# Shaping a nanobody against a CENP-V/GFA domain protein

A phenylalanine in the target's C-terminal loop stands out at this site, with several CDR3 side chains of the starting nanobody gathered around it. The target is a CENP-V/GFA domain-containing protein from Desulfuromonadales. All structures and binding outcomes here come from computation, and none has been measured.

Target sequence: MEGHFTGSCHCGEVAFEINGKVLNVVNCHCSICRKANGGVFSSFAVVPEEIFTVVKGGDSLTRYAMSDKGEKNFCSVCGAPVFNRNKLYPGIAVVPLGCFEEPARLTPQADIFCADRLPWVTPYGGSNCYDQGFDG

Starting nanobody: QVQLQESGGGLVQAGGSLRLSCAASGTISNIDMMGWYRQAPGKEREFVATIFETGTAYYADSVKGRFTISRDNAKNTVYLQMNSLKPEDTAVYYCAVFSFGGPMRAYWGQGTQVTVSS

Structure prediction before any mutation:
């Protein structure tokens, strides 16, 4: 998915732009994402950091280590998550779909960590439901 | 579906150099990122260096300035030039290939031993 995308936290204090190719859009069912974001699954755009720019409010981001590898970056004013990183995949940012100005332009292509999926949540992609992240 | 062939490991004295290479073969529509990871005895596998199709590279702090990653996109091959080697660089080095589009896939090599003697 190539183009120009914009988004922000809920209060608008933090804003970002993406100019280029979004590598994927996924629904993550892992328990870490559930607790970190307070939802039953989380939808993310997978974005190379080189095309992802915080254009407003970078000083208002708070970093929180969700695990020994993963970090969450959220708005210090309204609490909205803005992007996550993982130390195993440097150069990748994962950006919550809900932060995008036009999230309907970004359709989830797969569900990951489906081994942790809540049994009453129907995966979007059907057969594209992988038990783990990269390892299927 | 994807096969990874690592080479270039071995025994070297501290201060020496080695060059690792890893060729990816098989059917894969797009390789977004290639990289090197390592695992020392009794430790978790750790990130060493990655490189995107665009040539943008990332390094662990412990290897910056000493190691250089490069790739040949036409050959689907990634290289790691390791200079100024130290005994703490001793590990099994694993090649990794990542596709983020479609089904997200990571492919791992079997590893090559690098041993740095004092």
């Amino acid at each position: 998915m190539e183009g120009h995308f914009t988004g922000s936290c809920h209060c608008g204090e933090v804003a970002f732009e993406i100019n280029g190719k979004v590598l994927n859009v996924v629904n993550c069912h892992c328990s870490i994402c559930r607790k970190a974001n307070g939802g039953v699954f989380s939808s993310f755009a997978v974005v190379p950091e080189e095309i992802f720019t915080v254009v407003k409010g970078g000083d208002s981001l708070t970093r929180y280590a969700m695990s020994d590898k993963g970090e969450k970056n959220f708005c210090s004013v309204c609490g909205a998550p803005v992007f996550n990183r993982n130390k195993l995949y440097p150069g990748i940012a994962v950006v919550p779909l809900g932060c995008f100005e036009e999230p309907a332009r970004l359709t989830p292509q797969a569900d990951i960590f489906c081994a942790d999926r809540l049994p009453w949540v129907t995966p979007y992609g059907g057969s594209n439901c992988y038990d783990q992240g990269f390892d299927g | 579906q994807v096969q990874l062939q690592e080479s270039g490991g071995g025994l070297v004295q501290a201060g020496g150099s080695l060059r690792l290479s890893c060729a990816a073969s098989g059917t894969i529509s797009n390789i977004d990122m290639m990289g090197w990871y390592r695992q020392a005895p009794g430790k978790e596998r750790e990130f060493v260096a990655t490189i995107f199709e665009t040539g943008t590279a990332y390094y662990a702090d412990s290897v910056k300035g000493r190691f250089t990653i490069s790739r040949d996109n036409a050959k689907n091959t990634v290289y790691l030039q390791m200079n100024s080697l130290k005994p703490e660089d001793t590990a099994v080095y694993y090649c990794a290939v990542f596709s983020f589009g479609g089904p997200m896939r990571a492919y791992w090599g079997q590893g090559t031993q690098v041993t740095v003697s004092s």

Residues are numbered sequentially along each chain, not by an antibody scheme. Every mutation is in the binder, and each variant is built on and compared with the running best, initially the starting nanobody.

## 1. Thr56 to Tyr and Tyr58 to Gln

Changing Thr56 to Tyr and Tyr58 to Gln in CDR2 is predicted to be neutral. Position 56 trades its hydrogen bond to target Glu50 for packing, while Gln58 keeps contact with target Gly91 but loses Pro90. Gains and losses may cancel, and neither mutation is kept.

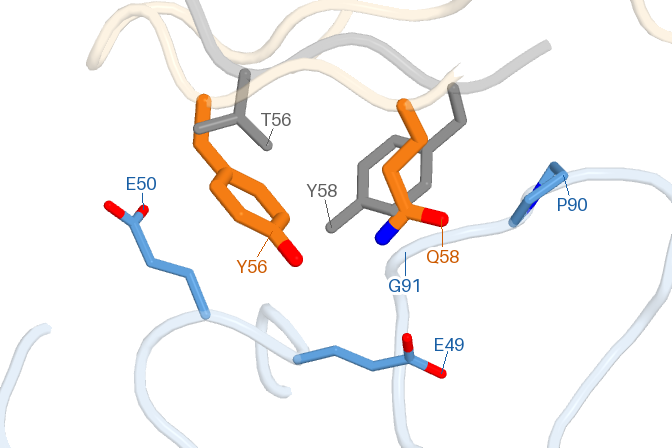
Thr56 to Tyr and Tyr58 to Gln near target Glu50, Pro90 and Gly91, with old side chains gray, new ones orange and target residues blue. Here and below, any dashes link polar atoms that lie close in one sampled model; only those that persist from model to model count as bonds in the text.

## 2. Phe52 to Trp and Tyr58 to Thr

Predicted affinity falls with Phe52 to Trp and Tyr58 to Thr, both in CDR2. Trp52 stays against target Ile92 and exchanges Gly91 for Leu23, while the short Thr58 has no steady partner. Binder Thr54 also loses its hydrogen bond to target Glu50. Either mutation could be responsible.

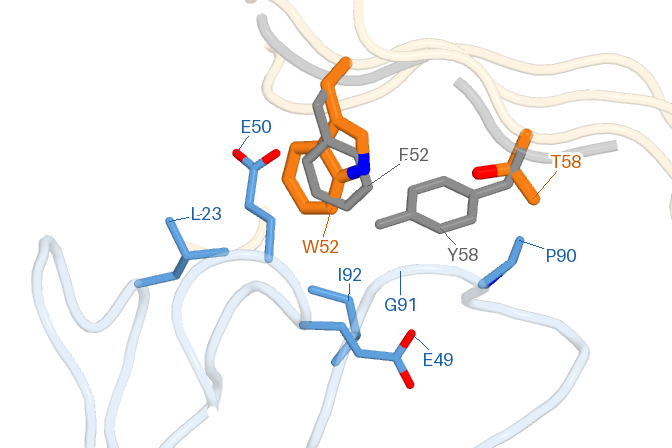
Phe52 to Trp and Tyr58 to Thr, with target Leu23, Pro90, Gly91 and Ile92.

## 3. Met104 to Ala

Met104 to Ala in CDR3 is expected to reduce affinity. Alanine still touches target Phe134, but binder Phe98 and Ala106 stop packing against that ring, although Ala106 gains a backbone hydrogen bond. Methionine may help organize this hydrophobic cluster.

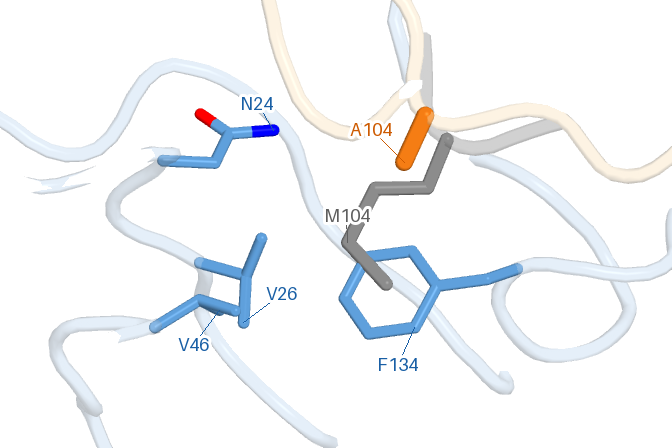
Met104 to Ala, with target Asn24, Val26, Val46 and Phe134.

## 4. Phe52 to Lys

Mutating Phe52 to Lys is predicted to diminish binding. Lysine forms a salt bridge with target Glu50 and a hydrogen bond to the Gly91 backbone, but leaves Ile92. Binder Thr54 and Thr56 both lose their hydrogen bonds to Glu50, so the new charge seems to displace useful interactions.

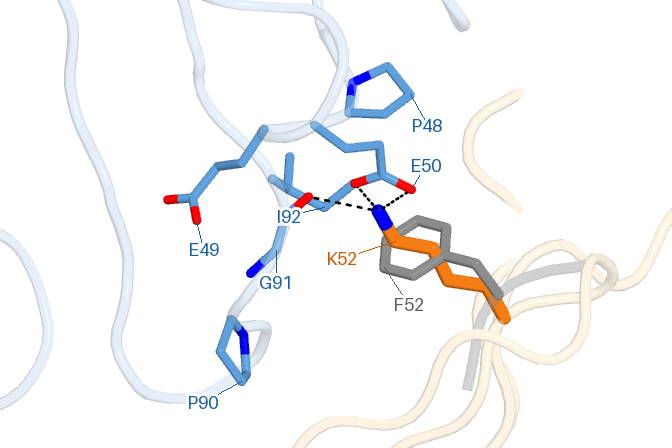
Phe52 to Lys beside target Glu50, Gly91 and Ile92.

## 5. Phe98 to Met

Predicted affinity holds steady with Phe98 to Met in CDR3. Methionine lies against target Tyr89 and Phe134 just as the ring does, suggesting that hydrophobic bulk matters more here than aromaticity. The running best retains Phe98.

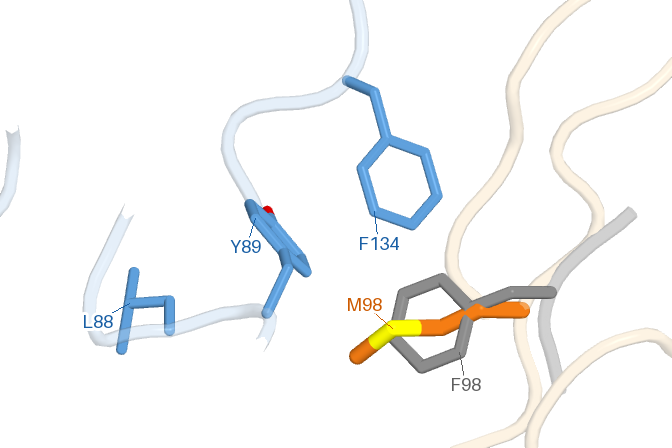
Phe98 to Met, with target Leu88, Tyr89 and Phe134.

## 6. Asn30 to Glu and Pro103 to Ser

Together, Asn30 to Glu in CDR1 and Pro103 to Ser in CDR3 are predicted to be neutral. Position 30, previously without a steady contact, gains a salt bridge to target Lys21, and serine preserves proline's contact with target Tyr130. The new charge pair brings no evident net benefit, and neither mutation is adopted.

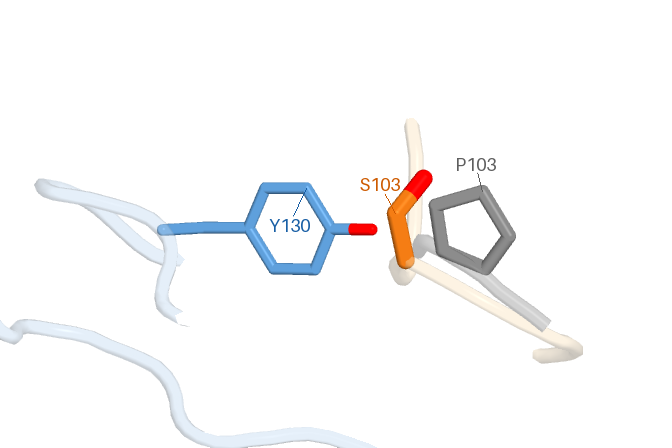
Pro103 to Ser next to target Tyr130.

## 7. Tyr58 to Asn

On its own, Tyr58 to Asn is predicted to be deleterious. Tyrosine covers target Pro90 and Gly91, whereas asparagine hardly reaches them. Aromatic rings sit well against proline and the exposed backbone at glycine, so losing that broad surface probably explains the cost.

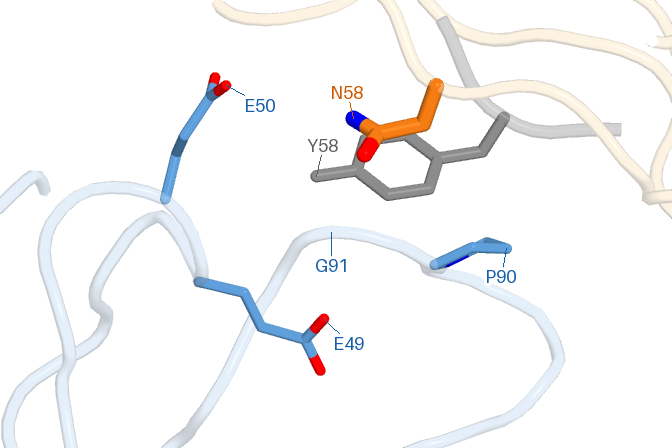
Tyr58 to Asn by target Pro90 and Gly91.

## 8. Met33 to Lys and Met104 to Phe

Predicted affinity falls sharply when Met33 to Lys in CDR1 accompanies Met104 to Phe. Position 33 gives up packing with target Tyr89 for a hydrogen bond to the Pro90 backbone. Phe104 reaches further, adding target Asn24, Val26, Val46 and Ile112, yet binder Phe98 and Ala106 lose target Phe134. A partly buried charge or a crowded CDR3 could be at fault, and this variant cannot separate them.

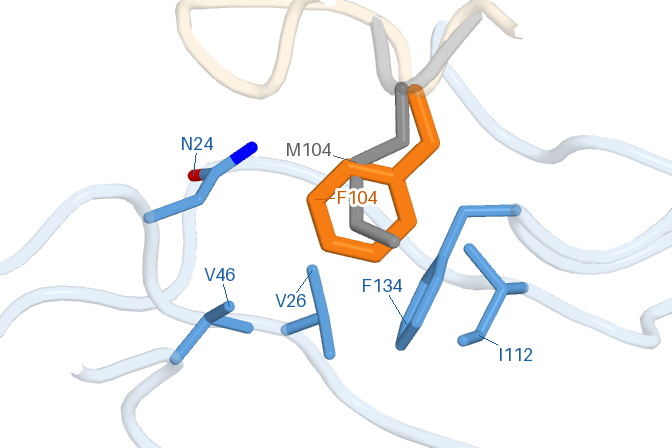
Met104 to Phe among target Asn24, Val26, Val46, Ile112 and Phe134.

## 9. Gly102 to Thr

Gly102 to Thr in CDR3 is predicted to boost binding and joins the running best. Glycine bonds to target Asn24 through its backbone. Threonine now makes its own hydrogen bond there, while binder Gly101 supplies a backbone bond. Binder Met104 also gains a main-chain hydrogen bond with target Asp135, so a richer polar network plausibly anchors the loop.

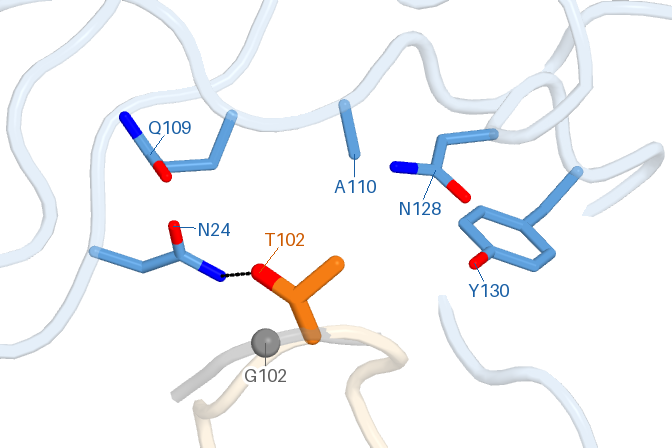
Gly102 to Thr, with target Asn24, Gln109 and Tyr130.

## 10. Ala106 to Val

Ala106 to Val in CDR3 is expected to leave affinity about the same. Either side chain rests against target Phe134, and the extra methyl groups find no new partner. Alanine stays.

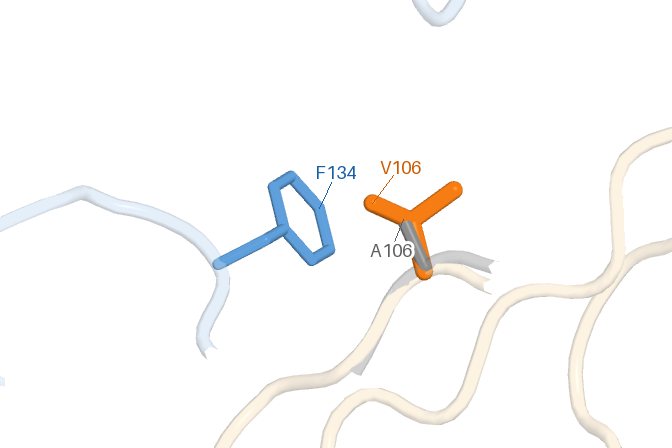
Ala106 to Val beside target Phe134.

## 11. Gly101 to Phe and Arg105 to Lys

The CDR3 pair Gly101 to Phe and Arg105 to Lys is predicted to destabilize the complex. Position 101 loses its backbone hydrogen bond to target Asn24. In the running best, Arg105 holds target Asp135 through packing, a salt bridge and a hydrogen bond, none of which lysine preserves despite its matching charge. Either loss could matter.

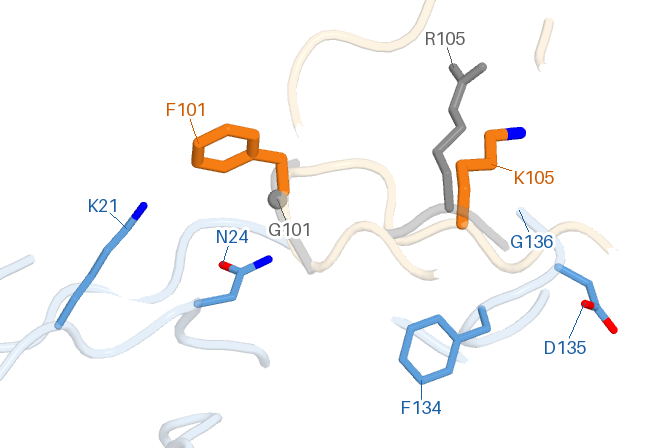
Gly101 to Phe and Arg105 to Lys, with target Lys21, Asn24, Phe134 and Asp135.

## 12. Phe52 to Leu

With Phe52 to Leu, predicted affinity rises, and the mutation is carried forward. Leucine lies against target Glu50 instead of Gly91 and Ile92. Binder Asp32 and Met33 now reach target Leu23 and Ile92 respectively, and binder Thr50 bonds to the target's Pro90 backbone.

The smaller, uncharged side chain may let its neighbors settle closer. That apparently outweighs the framework's losses: Tyr37's packing with target Leu88 and Glu44's salt bridge to target Lys69.

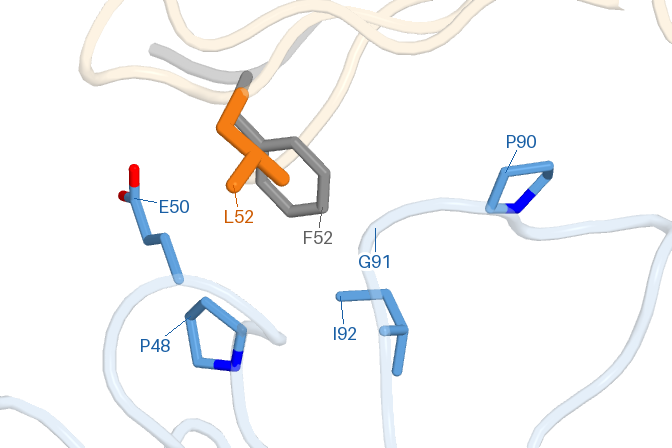
Phe52 to Leu, with target Pro48, Glu50, Gly91 and Ile92.

## 13. Thr56 to Ile

Changing Thr56 to Ile is expected to reduce affinity. Isoleucine touches target Glu50 but has no hydroxyl to bond with it, and binder Leu52 loses its Glu50 contact too. Since variant 1 tolerates losing the hydrogen bond, the penalty may depend on the replacement and its neighbors.

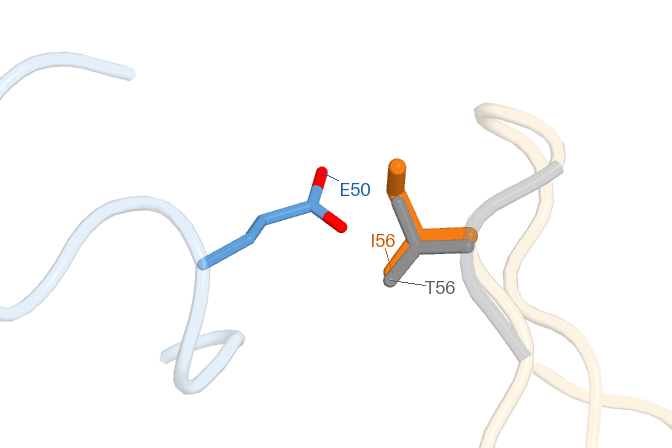
Thr56 to Ile next to target Glu50.

## 14. Thr54 to Arg

Thr54 to Arg in CDR2 is predicted to be neutral and is not retained. Arginine stays against target Glu50, losing the hydrogen bond without forming a salt bridge. Added packing by binder Leu52 and Thr56 may compensate.

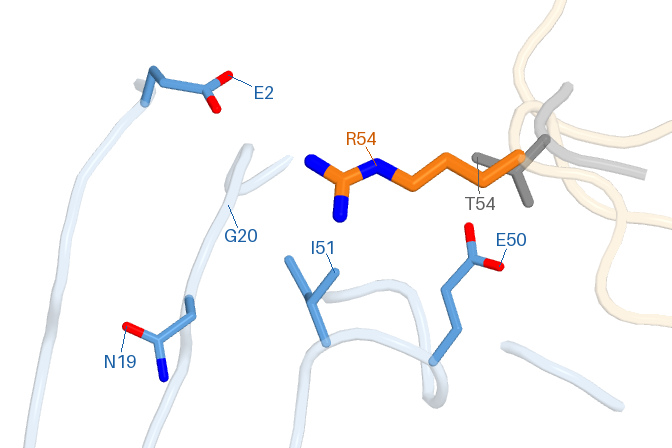
Thr54 to Arg, with target Glu2, Asn19 and Glu50.

## 15. Ser99 to Asp and Phe100 to Tyr

Ser99 to Asp with Phe100 to Tyr is predicted to stabilize the complex, and both CDR3 mutations enter the running best. Tyr100 keeps phenylalanine's contacts with target Leu23, Val46, Ile92 and Phe134, plus the backbone hydrogen bond to Asn24. Position 99 still only grazes Phe134. The contacts do not explain the gain or show which mutation provides it.

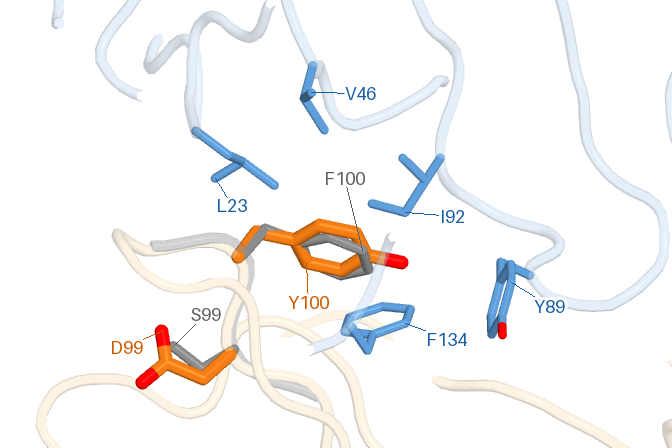
Ser99 to Asp and Phe100 to Tyr, with target Leu23, Val46, Ile92 and Phe134.

## 16. Asp99 to Trp

Asp99 to Trp is predicted to be strongly deleterious. Both residues merely brush target Phe134, so direct contacts offer no explanation. The bulky indole might disturb the shape of CDR3.

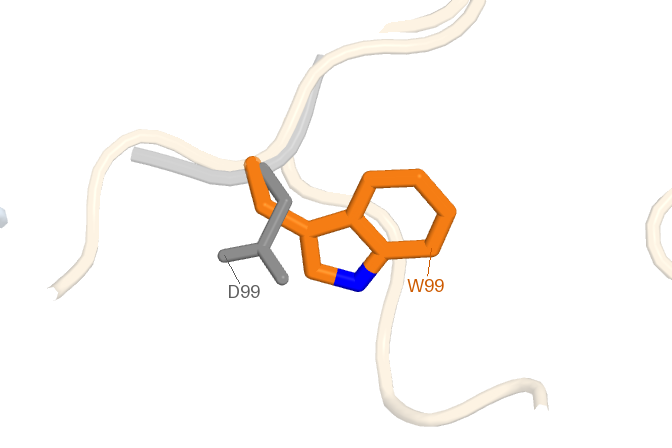
Asp99 to Trp, with no target residue close enough to be drawn.

## 17. Thr102 to Trp

Thr102 to Trp is predicted to diminish binding greatly. Tryptophan keeps contact with target Tyr130 and spreads across Gln109, Ala110 and Asn128, but loses the hydrogen bond to Asn24. A compact polar fit appears to be worth more here than extra surface.

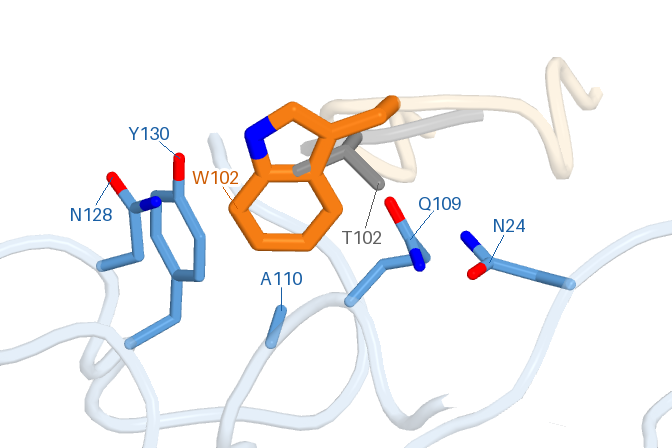
Thr102 to Trp among target Asn24, Gln109, Ala110, Asn128 and Tyr130.

## The final design

The overall best is variant 15, carrying Phe52 to Leu, Ser99 to Asp, Phe100 to Tyr and Gly102 to Thr. It is predicted to bind far better than the starting nanobody, and its interface is modelled with confidence.

Final sequence: QVQLQESGGGLVQAGGSLRLSCAASGTISNIDMMGWYRQAPGKEREFVATILETGTAYYADSVKGRFTISRDNAKNTVYLQMNSLKPEDTAVYYCAVFDYGTPMRAYWGQGTQVTVSS

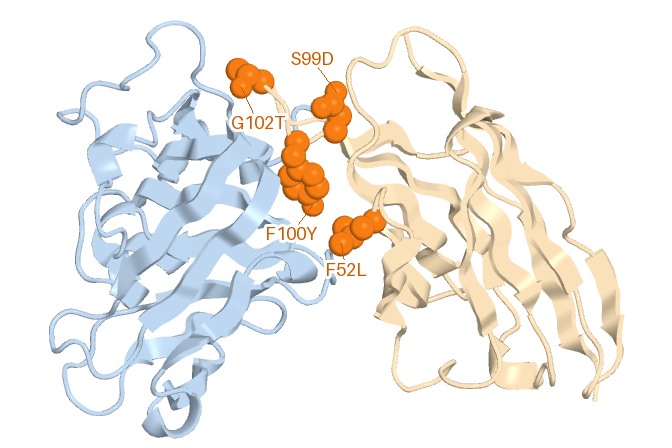
The whole final complex, with the target pale blue, the binder pale orange and side chains that differ from the start as orange spheres.

## What this target wants from a binder

The predictions favor a CDR3 that surrounds target Phe134 with hydrophobic groups from binder positions 98, 100, 104 and 106, with the ring at 100 also reaching target Leu23, Val46 and Ile92. Phe or Met serves at 98, Ala or Val at 106, and Met fares best of the residues tried at 104. Polar anchors border this cluster: binder Gly101 and Thr102 at target Asn24, and binder Arg105 at target Asp135.

In CDR2, they favor a medium hydrophobic residue at 52, tyrosine at 58 over target Pro90 and Gly91, and threonine rather than isoleucine at 56 beside target Glu50. Position 54 accepts Thr or Arg.

They argue against Trp at binder positions 99 and 102, Lys at 52, Asn at 58 and Ala at 104. The combinations Lys33 with Phe104, Trp52 with Thr58, and Phe101 with Lys105 are disfavored as pairs. In these models, a new salt bridge or a larger contact surface is no guarantee of a gain, particularly when it displaces existing interactions.